# Redesigning a minibinder for an Evansella IDEAL domain protein

The surface that the binder covered combined strands and loops with an adjoining helical region, and mixed aromatic and aliphatic side chains with several acidic ones. It belonged to an IDEAL domain-containing protein from Evansella, and the binder was a helical miniprotein of 63 residues.

Target sequence: MSTFFMVSVPERFLLECLYYGNSKENAVRSFQEMRQGDLLEVMDQGKYIIGIGWYVMITINSKETVYISIQQLEKAIQEKKIYTLIELELEYCCLKYQIDQALDCKNKELFMKAAKEYKKFLSLKEKSSRAFSVT

Starting binder sequence: DSSEAFLFLLILLIKIMKEFLESGEVSSEEAERDFNEYAKRFSKNASPEVVKEAEERFKEQMQ

The two are predicted to dock like this:
């Protein structure tokens, strides 16, 4: 079973991808540039490479299947660079609810704050829907 | 905030470790140590208390 993540930050960042190899000596690795809206499908497969660490198989934008280290995945999550599609949907629902409450209470300050964040996540949600449909 | 992502990572890591051991490849103390360190961090970030708190905040905002 796999899980989808989406790159949420506007800044580009590099992921070191393992293309093939099973040892430090024969591993073929290269960097890929990640951009906002990129979709990472994290597969339920992986491997361990002695001297390097644990890797998981991912598919980038439904096209290229590679491995990335669990350390990089952990770091990207910790730094808020990627979110699961479920997390994005939950945030979208939460912001929509906050906007409705702000309108009901006629709270202009709360509305403007929530609407700004809502527009940001709406853009990501639209990218998420298109990417998910293609796959 | 990220508790669902870390819960997913924990489940994934456990599955990969099980498959690694079942493949018959020689296990190493390095691999097991690395697994335990990641599992500990992911479990802390995906603890039931953190997940429960996030769910409660979500429900509160959805009232």
């Amino acid at each position: 079973m796999s899980t989808f993540f989406m790159v949420s930050v506007p800044e580009r960042f590099l992921l070191e991808c393992l293309y093939y190899g099973n040892s430090k000596e024969n591993a073929v690795r290269s960097f890929q540039e990640m951009r906002q809206g990129d979709l990472l499908e994290v597969m339920d497969q992986g491997k361990y490479i002695i001297g390097i660490g644990w890797y998981v198989m991912i598919t980038i934008n439904s096209k290229e299947t590679v491995y990335i280290s669990i350390q990089q995945l952990e770091k990207a999550i910790q730094e808020k660079k990627i979110y699961t599609l479920i997390e994005l949907e939950l945030e979208y629902c939460c912001l929509k609810y906050q906007i409705d409450q702000a309108l009901d209470c006629k709270n202009k300050e709360l509305f403007m704050k929530a609407a700004k964040e809502y527009k940001k996540f709406l853009s990501l949600k639209e990218k998420s829907s298109r990417a998910f449909s293609v796959t | 905030d990220s508790s669902e992502a870390f819960l997913f990572l924990l489940i994934l890591l456990i599955k990969i470790m099980k498959e690694f051991l079942e493949s018959g490849e020689v296990s190493s103390e390095e691999a097991e140590r690395d697994f335990n360190e990641y599992a500990k961090r992911f479990s802390k970030n995906a603890s039931p208390e953190v997940v429960k708190e996030a769910e409660e905040r979500f429900k509160e905002q959805m009232q």

Nothing was measured in a laboratory: all structures were predicted, and each effect was judged from the computed interface.

At the start, the binder's first helix ran from target Ile77 and Gln78, past Val42 and Asp44, to Trp54. Its second helix met target Tyr48, Trp54, Ile70 and Glu74. Each round altered the working design, meaning the best one so far. Substituted residues always belong to the binder.

Round 1. Asparagine in place of Phe6, threonine in place of Ile16, histidine in place of Arg41 and methionine in place of Gln63 were together predicted to diminish binding greatly. The variant had no reliable placement on the target and was dropped. Phe6 had rested on target Ile77 and Gln78, Ile16 had lain against target Gln45, Gly46, Trp54 and Val56, and Arg41 had formed a salt bridge with target Glu74. Gln63 had no lasting contact. Smaller, more polar residues at 6 and 16 may have cost hydrophobic packing, but no single substitution could be blamed.

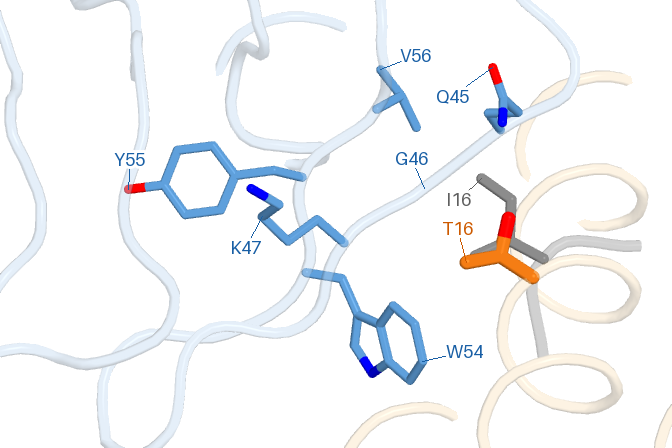
Threonine in place of Ile16 near target Gly46, Trp54 and Val56, with the old side chain gray, the new one orange and target residues blue. Only one of the repeated predictions is pictured each time, with dashes for its possible hydrogen bonds; the description keeps to bonds found in a majority of the models.

Round 2. With glutamine in place of Glu4, computed binding stayed about level, and the working design was retained. The glutamate had only grazed target Ile86, Glu87 and Leu90, and the glutamine grazed the first two. Removing a negative charge near an acidic residue might seem useful, but the contact was probably too slight to matter.

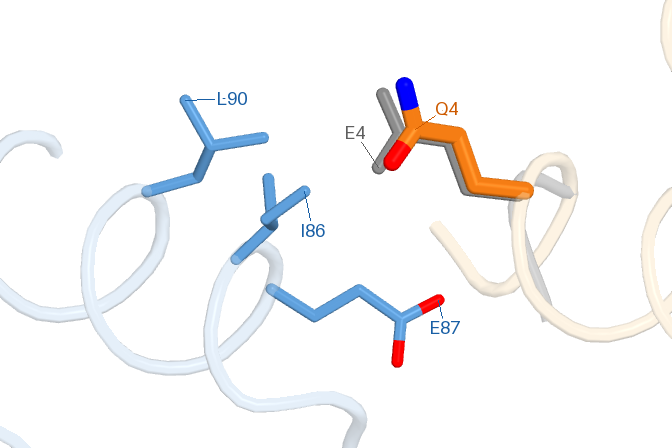
Glutamine in place of Glu4, with target Ile86, Glu87 and Leu90.

Round 3. Lysine in place of Ile11 was predicted to boost binding and was carried forward. Neither side chain, on the first helix, touched the target consistently. Elsewhere, binder Phe6 and Leu9 gained packing against target Glu74, and binder Phe20 reached target Lys47, while a backbone hydrogen bond from binder Ala5 to target Glu87 and some other packing disappeared. Lysine generally suits an exposed helical position better than isoleucine does, so the benefit may have been indirect.

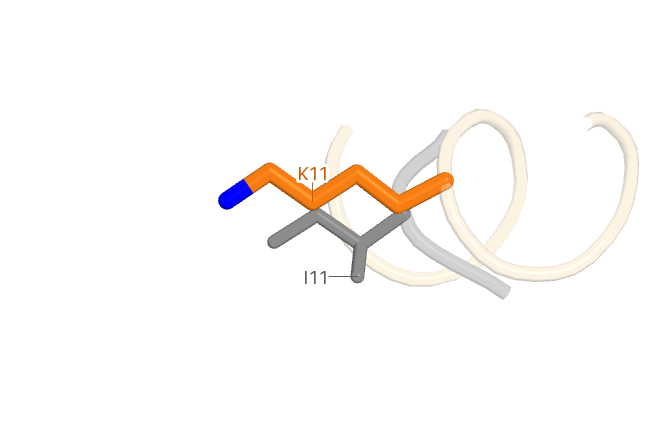
Lysine in place of Ile11, with no target residue close enough to draw.

Round 4. Computed binding went down sharply with tyrosine in place of Phe58, so phenylalanine stayed. This position on the third helix made no stable target contact in either form. Binder Leu9, Phe20 and Val26 lost packing against target Glu74, Lys47 and Tyr48 respectively, while binder Glu30 and Ala31 settled against Tyr48. These shifts did not clearly explain so large a loss. The added hydroxyl may have disturbed the packing of the binder's own helices.

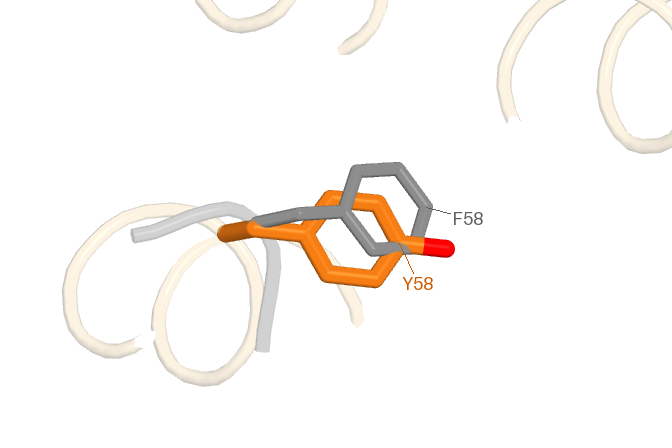
Tyrosine in place of Phe58, with no target residue within drawing range.

Round 5. Histidine in place of Leu12 sent computed binding up and entered the working design. The leucine, midway along the first helix, had leaned on target Asp44 and Val56. The histidine packed against target Thr3 and Val42 and formed hydrogen bonds with Thr3, Asp44 and the backbone of Met43. Its ring can both donate and accept hydrogen bonds, which probably suited this partly polar patch better than a hydrocarbon did. Nearby, binder Ile16 regained contact with target Val56, and binder Leu9 exchanged target Glu74 and Ile77 for Ile70.

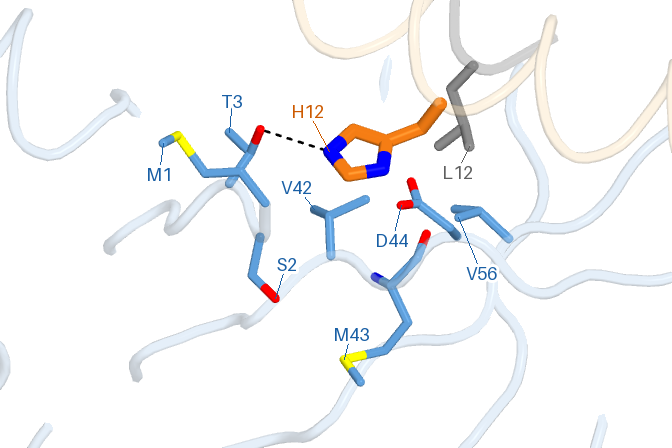
Histidine in place of Leu12, with target Thr3, Val42, Met43 and Asp44.

Round 6. Aspartate in place of Phe6, alanine in place of Phe8, isoleucine in place of Val26 and tyrosine in place of Arg41 were jointly predicted to boost binding, and all four were kept. Much of the local chemistry looked unfavorable. Position 6 gave up packing on target Glu74, Ile77 and Gln78 and put a negative charge near Glu74. Position 8 went from resting on target Thr3 and Ile86 to merely brushing Thr3, and loop position 26 kept target Trp54 but lost Tyr48.

Binder Tyr41 replaced the salt bridge with packing on target Gln71 and Glu74, while binder Tyr38 gained a hydrogen bond to the backbone of target Trp54. The gain could not be assigned to one substitution, but the two phenylalanines and the salt bridge were evidently dispensable in this combination.

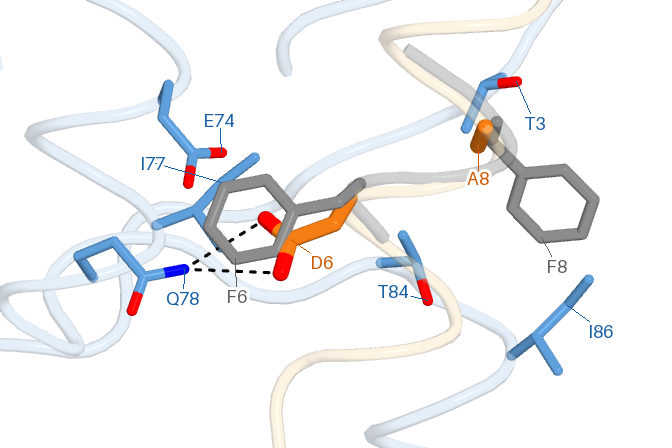
Aspartate in place of Phe6 and alanine in place of Phe8, with target Thr3, Glu74, Ile77, Gln78 and Ile86.

Round 7. Alanine in place of Leu13 caused a steep fall in computed binding and was rejected. The leucine had reached from the first helix to both target Trp54 and Ile70, and without it no dependable pose emerged. Alanine favors helices, so the likelier cause was that its methyl group could not fill the space between those hydrophobic side chains.

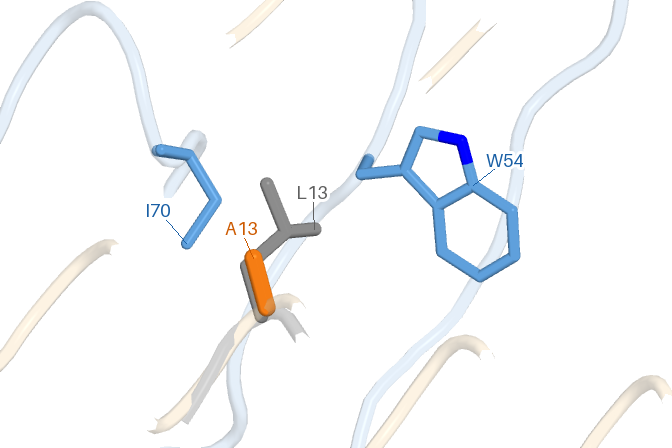
Alanine in place of Leu13, overlaid on the working design's pose, with target Trp54 and Ile70.

Round 8. Asparagine in place of Ser3 left predicted binding essentially unchanged and was not adopted. The serine, at the start of the first helix, had no persistent contact, and the asparagine only skimmed target Glu87. Either small polar residue seemed acceptable at this edge.

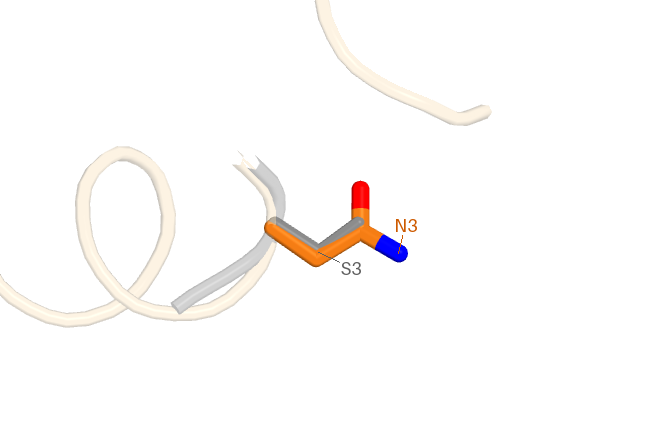
Asparagine in place of Ser3, with no target residue near enough to show.

Round 9. Proline in place of Glu4, asparagine in place of Leu9, leucine in place of Ile26 and leucine in place of Phe42 drove computed binding far down. The variant could not be placed with confidence and was discarded. Glu4 had by then been lying against target Ile86 and Glu87, and Ile26 against target Trp54. Leu9 and Phe42 had both covered target Ile70 and Glu74, with Leu9 also reaching Leu73. Making one polar and the other smaller plausibly weakened that shared patch, although the other two substitutions may have contributed.

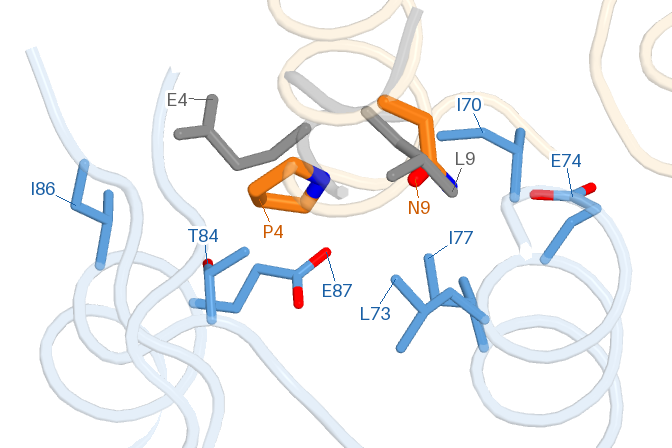
Asparagine in place of Leu9 and proline in place of Glu4, overlaid on the working design's pose, with target Ile70, Leu73, Glu74, Ile86 and Glu87.

Round 10. Isoleucine in place of Leu9, tyrosine in place of Ile16 and methionine in place of Phe20 were predicted to diminish binding severely, and none was kept. The binder moved to a different surface. Ile9 met target Ala115, Tyr118 and Lys119, Tyr16 touched target Leu103 and hydrogen-bonded to Asp104, and Met20 had no regular partner. Previously, Ile16 and Phe20 had both covered target Gly46 and Trp54. A bulky tyrosine may not have fitted there, and methionine lacked the flat face of the phenylalanine.

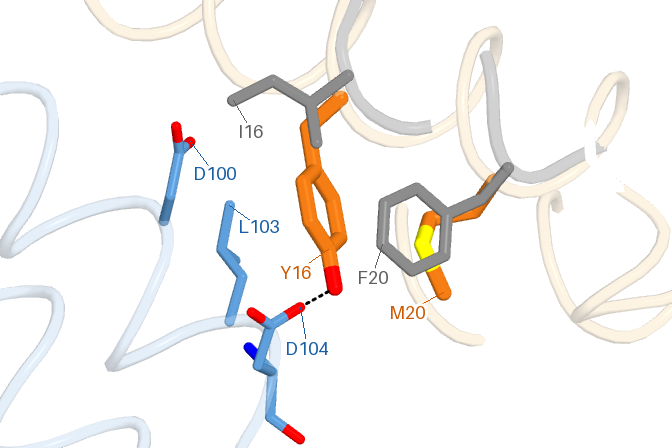
Tyrosine in place of Ile16 and methionine in place of Phe20, with the earlier binder overlaid on the variant's pose, near target Asp100, Leu103 and Asp104.

Round 11. Computed binding hardly moved with leucine in place of Tyr41, and tyrosine remained. From the second helix, the leucine still packed against target Gln71 but no longer reached Glu74. Neither the aromatic ring nor that second contact appeared necessary.

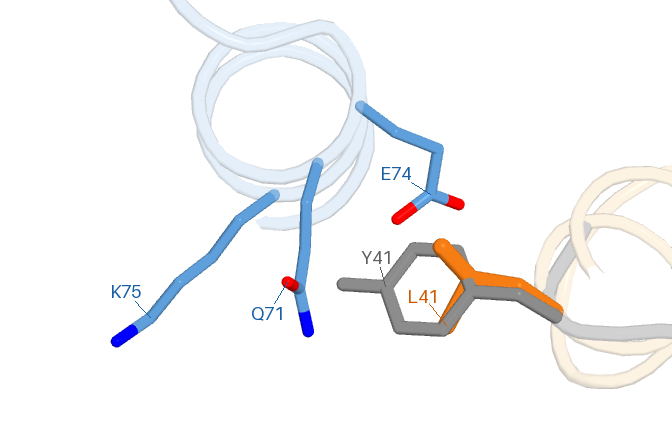
Leucine in place of Tyr41, with target Gln71, Glu74 and Lys75.

Round 12. With asparagine in place of Ala5, tryptophan in place of Asp6 and isoleucine in place of Met17, computed binding went down heavily. No convincing pose was found, and the set was rejected. Ala5 had nestled against target Phe5 and Ile77, with a backbone hydrogen bond to Glu87, and Met17 had rested on target Trp54. Tryptophan removed the like charge beside target Glu74, but any benefit was outweighed, perhaps by crowding at positions 5 and 6 or a poorer fit at 17.

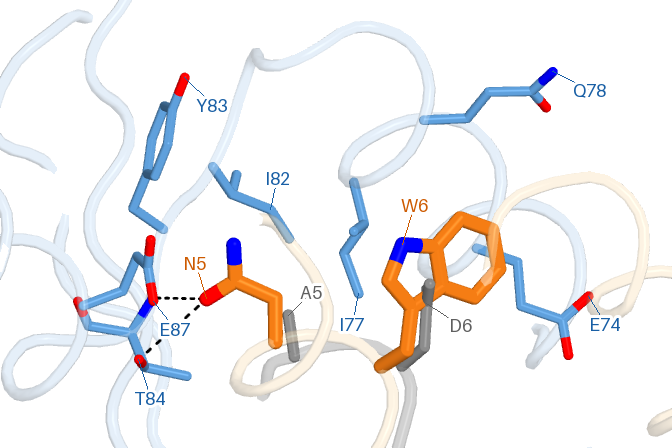
Asparagine in place of Ala5 and tryptophan in place of Asp6, with target Glu74, Ile77, Gln78 and Glu87.

Round 13. Isoleucine in place of Glu4, isoleucine in place of Lys15 and phenylalanine in place of Arg57 raised computed binding, and the working design took all three. Ile4 kept the packing on target Ile86 and Glu87 without bringing a negative charge. Ile15 gave up a salt bridge with target Asp44 but still lay against it and also reached target Met1, as binder Lys11 and His12 now did. Position 57, on the third helix, stayed out of contact. Broader packing around Met1 was a plausible source of the gain, though no substitution was tested alone.

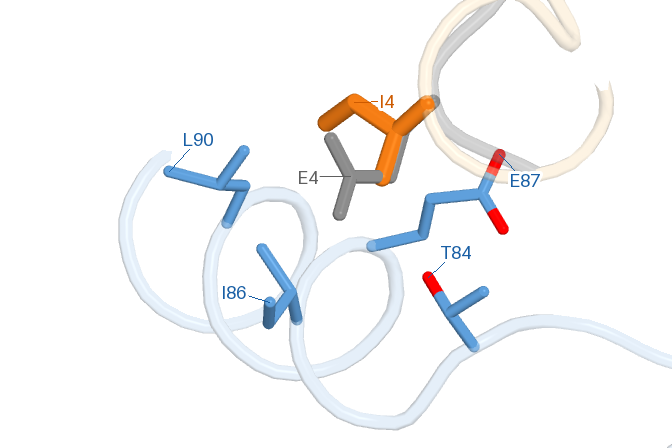
Isoleucine in place of Glu4, with target Thr84, Ile86, Glu87 and Leu90.

Round 14. Phenylalanine in place of Ala5, leucine in place of Met17 and tryptophan in place of Asp34 were predicted to diminish binding markedly. The variant lacked a trustworthy pose and was set aside. Met17 and Asp34 had both touched target Trp54, the aspartate through a hydrogen bond that tryptophan could not accept. Phenylalanine may also have been too large for the space against target Phe5 and Ile77. As in round 12, positions 5 and 17 changed together, so their effects could not be separated.

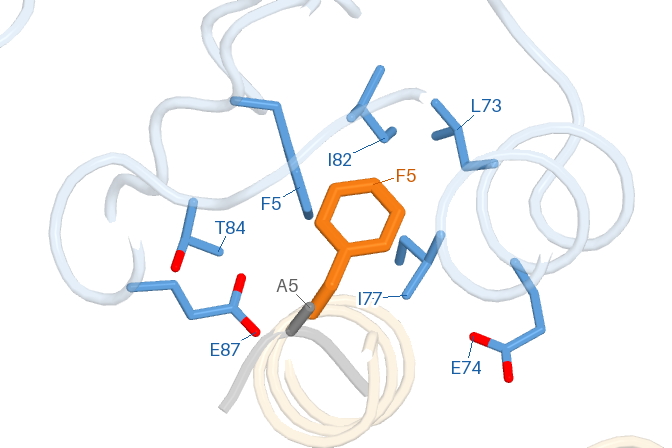
Phenylalanine in place of Ala5, overlaid on the working design's pose, with target Phe5, Leu73, Ile77 and Glu87.

Round 15. Isoleucine in place of Leu9 made no appreciable difference to computed binding, so leucine stayed. The isoleucine retained target Ile70 and Leu73, lost Glu74, and added Phe5 and Val42. This hydrophobic patch apparently accepted either shape, which suggested that the trouble in round 10 had come mainly from positions 16 or 20.

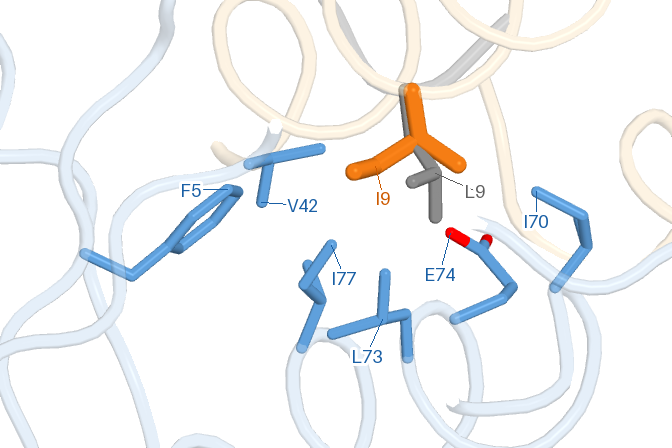
Isoleucine in place of Leu9, with target Phe5, Val42, Ile70, Leu73 and Glu74.

Round 16. Proline in place of Leu9, aspartate in place of Glu19, phenylalanine in place of Ile26 and aspartate in place of Tyr41 produced a large drop in computed binding. No credible pose remained, and the working design stood. Leu9 had covered target Ile70, Leu73 and Glu74, Glu19 had grazed target Asp44, and Ile26 had touched target Trp54. Proline within the first helix may have distorted it, and aspartate at 41 replaced packing on target Gln71 and Glu74 with a potentially repulsive charge. Neither explanation was isolated.

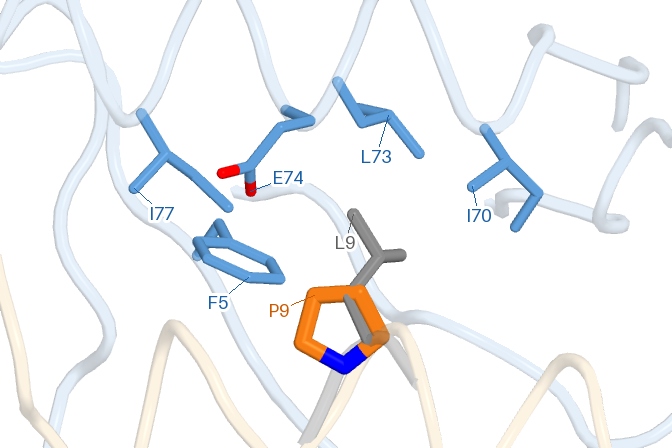
Proline in place of Leu9, overlaid on the working design's pose, with target Phe5, Ile70, Leu73, Glu74 and Ile77.

The best design overall emerged from round 13 and also carried the substitutions of rounds 3, 5 and 6. Its interface was modelled with confidence, and it was predicted to bind far better than the starting design.

Final binder sequence: DSSIADLALLKHLIIIMKEFLESGEISSEEAERDFNEYAKYFSKNASPEVVKEAEEFFKEQMQ

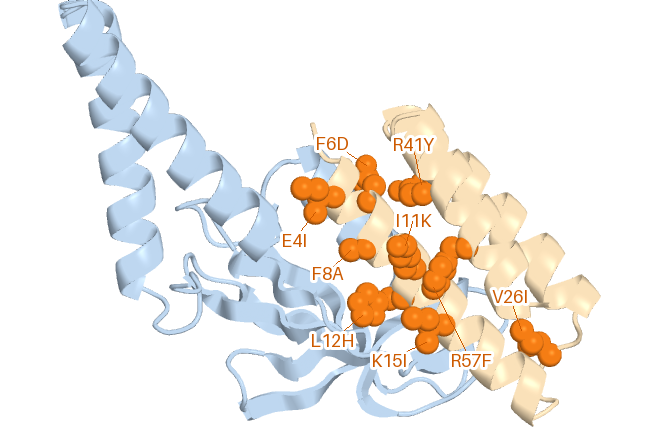
The whole final complex, with the target pale blue, the binder pale orange and side chains that differ from the start shown as orange spheres.

The predictions favored a binder that covered target Trp54 and Ile70 with well-fitted hydrophobic side chains. Binder Leu13, which bridged the two, had the clearest individual support. Binder Ile16, Met17, Phe20, Ile26, Asp34 and Tyr38 also surrounded Trp54, with Asp34 and Tyr38 supplying hydrogen bonds, while Phe42 and either leucine or isoleucine at 9 covered Ile70. Evidence for keeping 16, 17, 20, 34 and 42, and a small alanine at 5, came only from combined substitutions.

Beside target Thr3 and Asp44, the predictions preferred a hydrogen-bonding histidine at binder position 12. Nonpolar residues at 4 and 15 and tyrosine or leucine at 41 were compatible with good computed binding, and the original salt bridges were not required. Away from direct contact, lysine was favored over isoleucine at 11. The predictions argued against shrinking Leu13 or adding a hydroxyl to Phe58 and, less directly, against enlarging Ala5, reshaping the residues around target Trp54, or putting a polar residue or proline at position 9.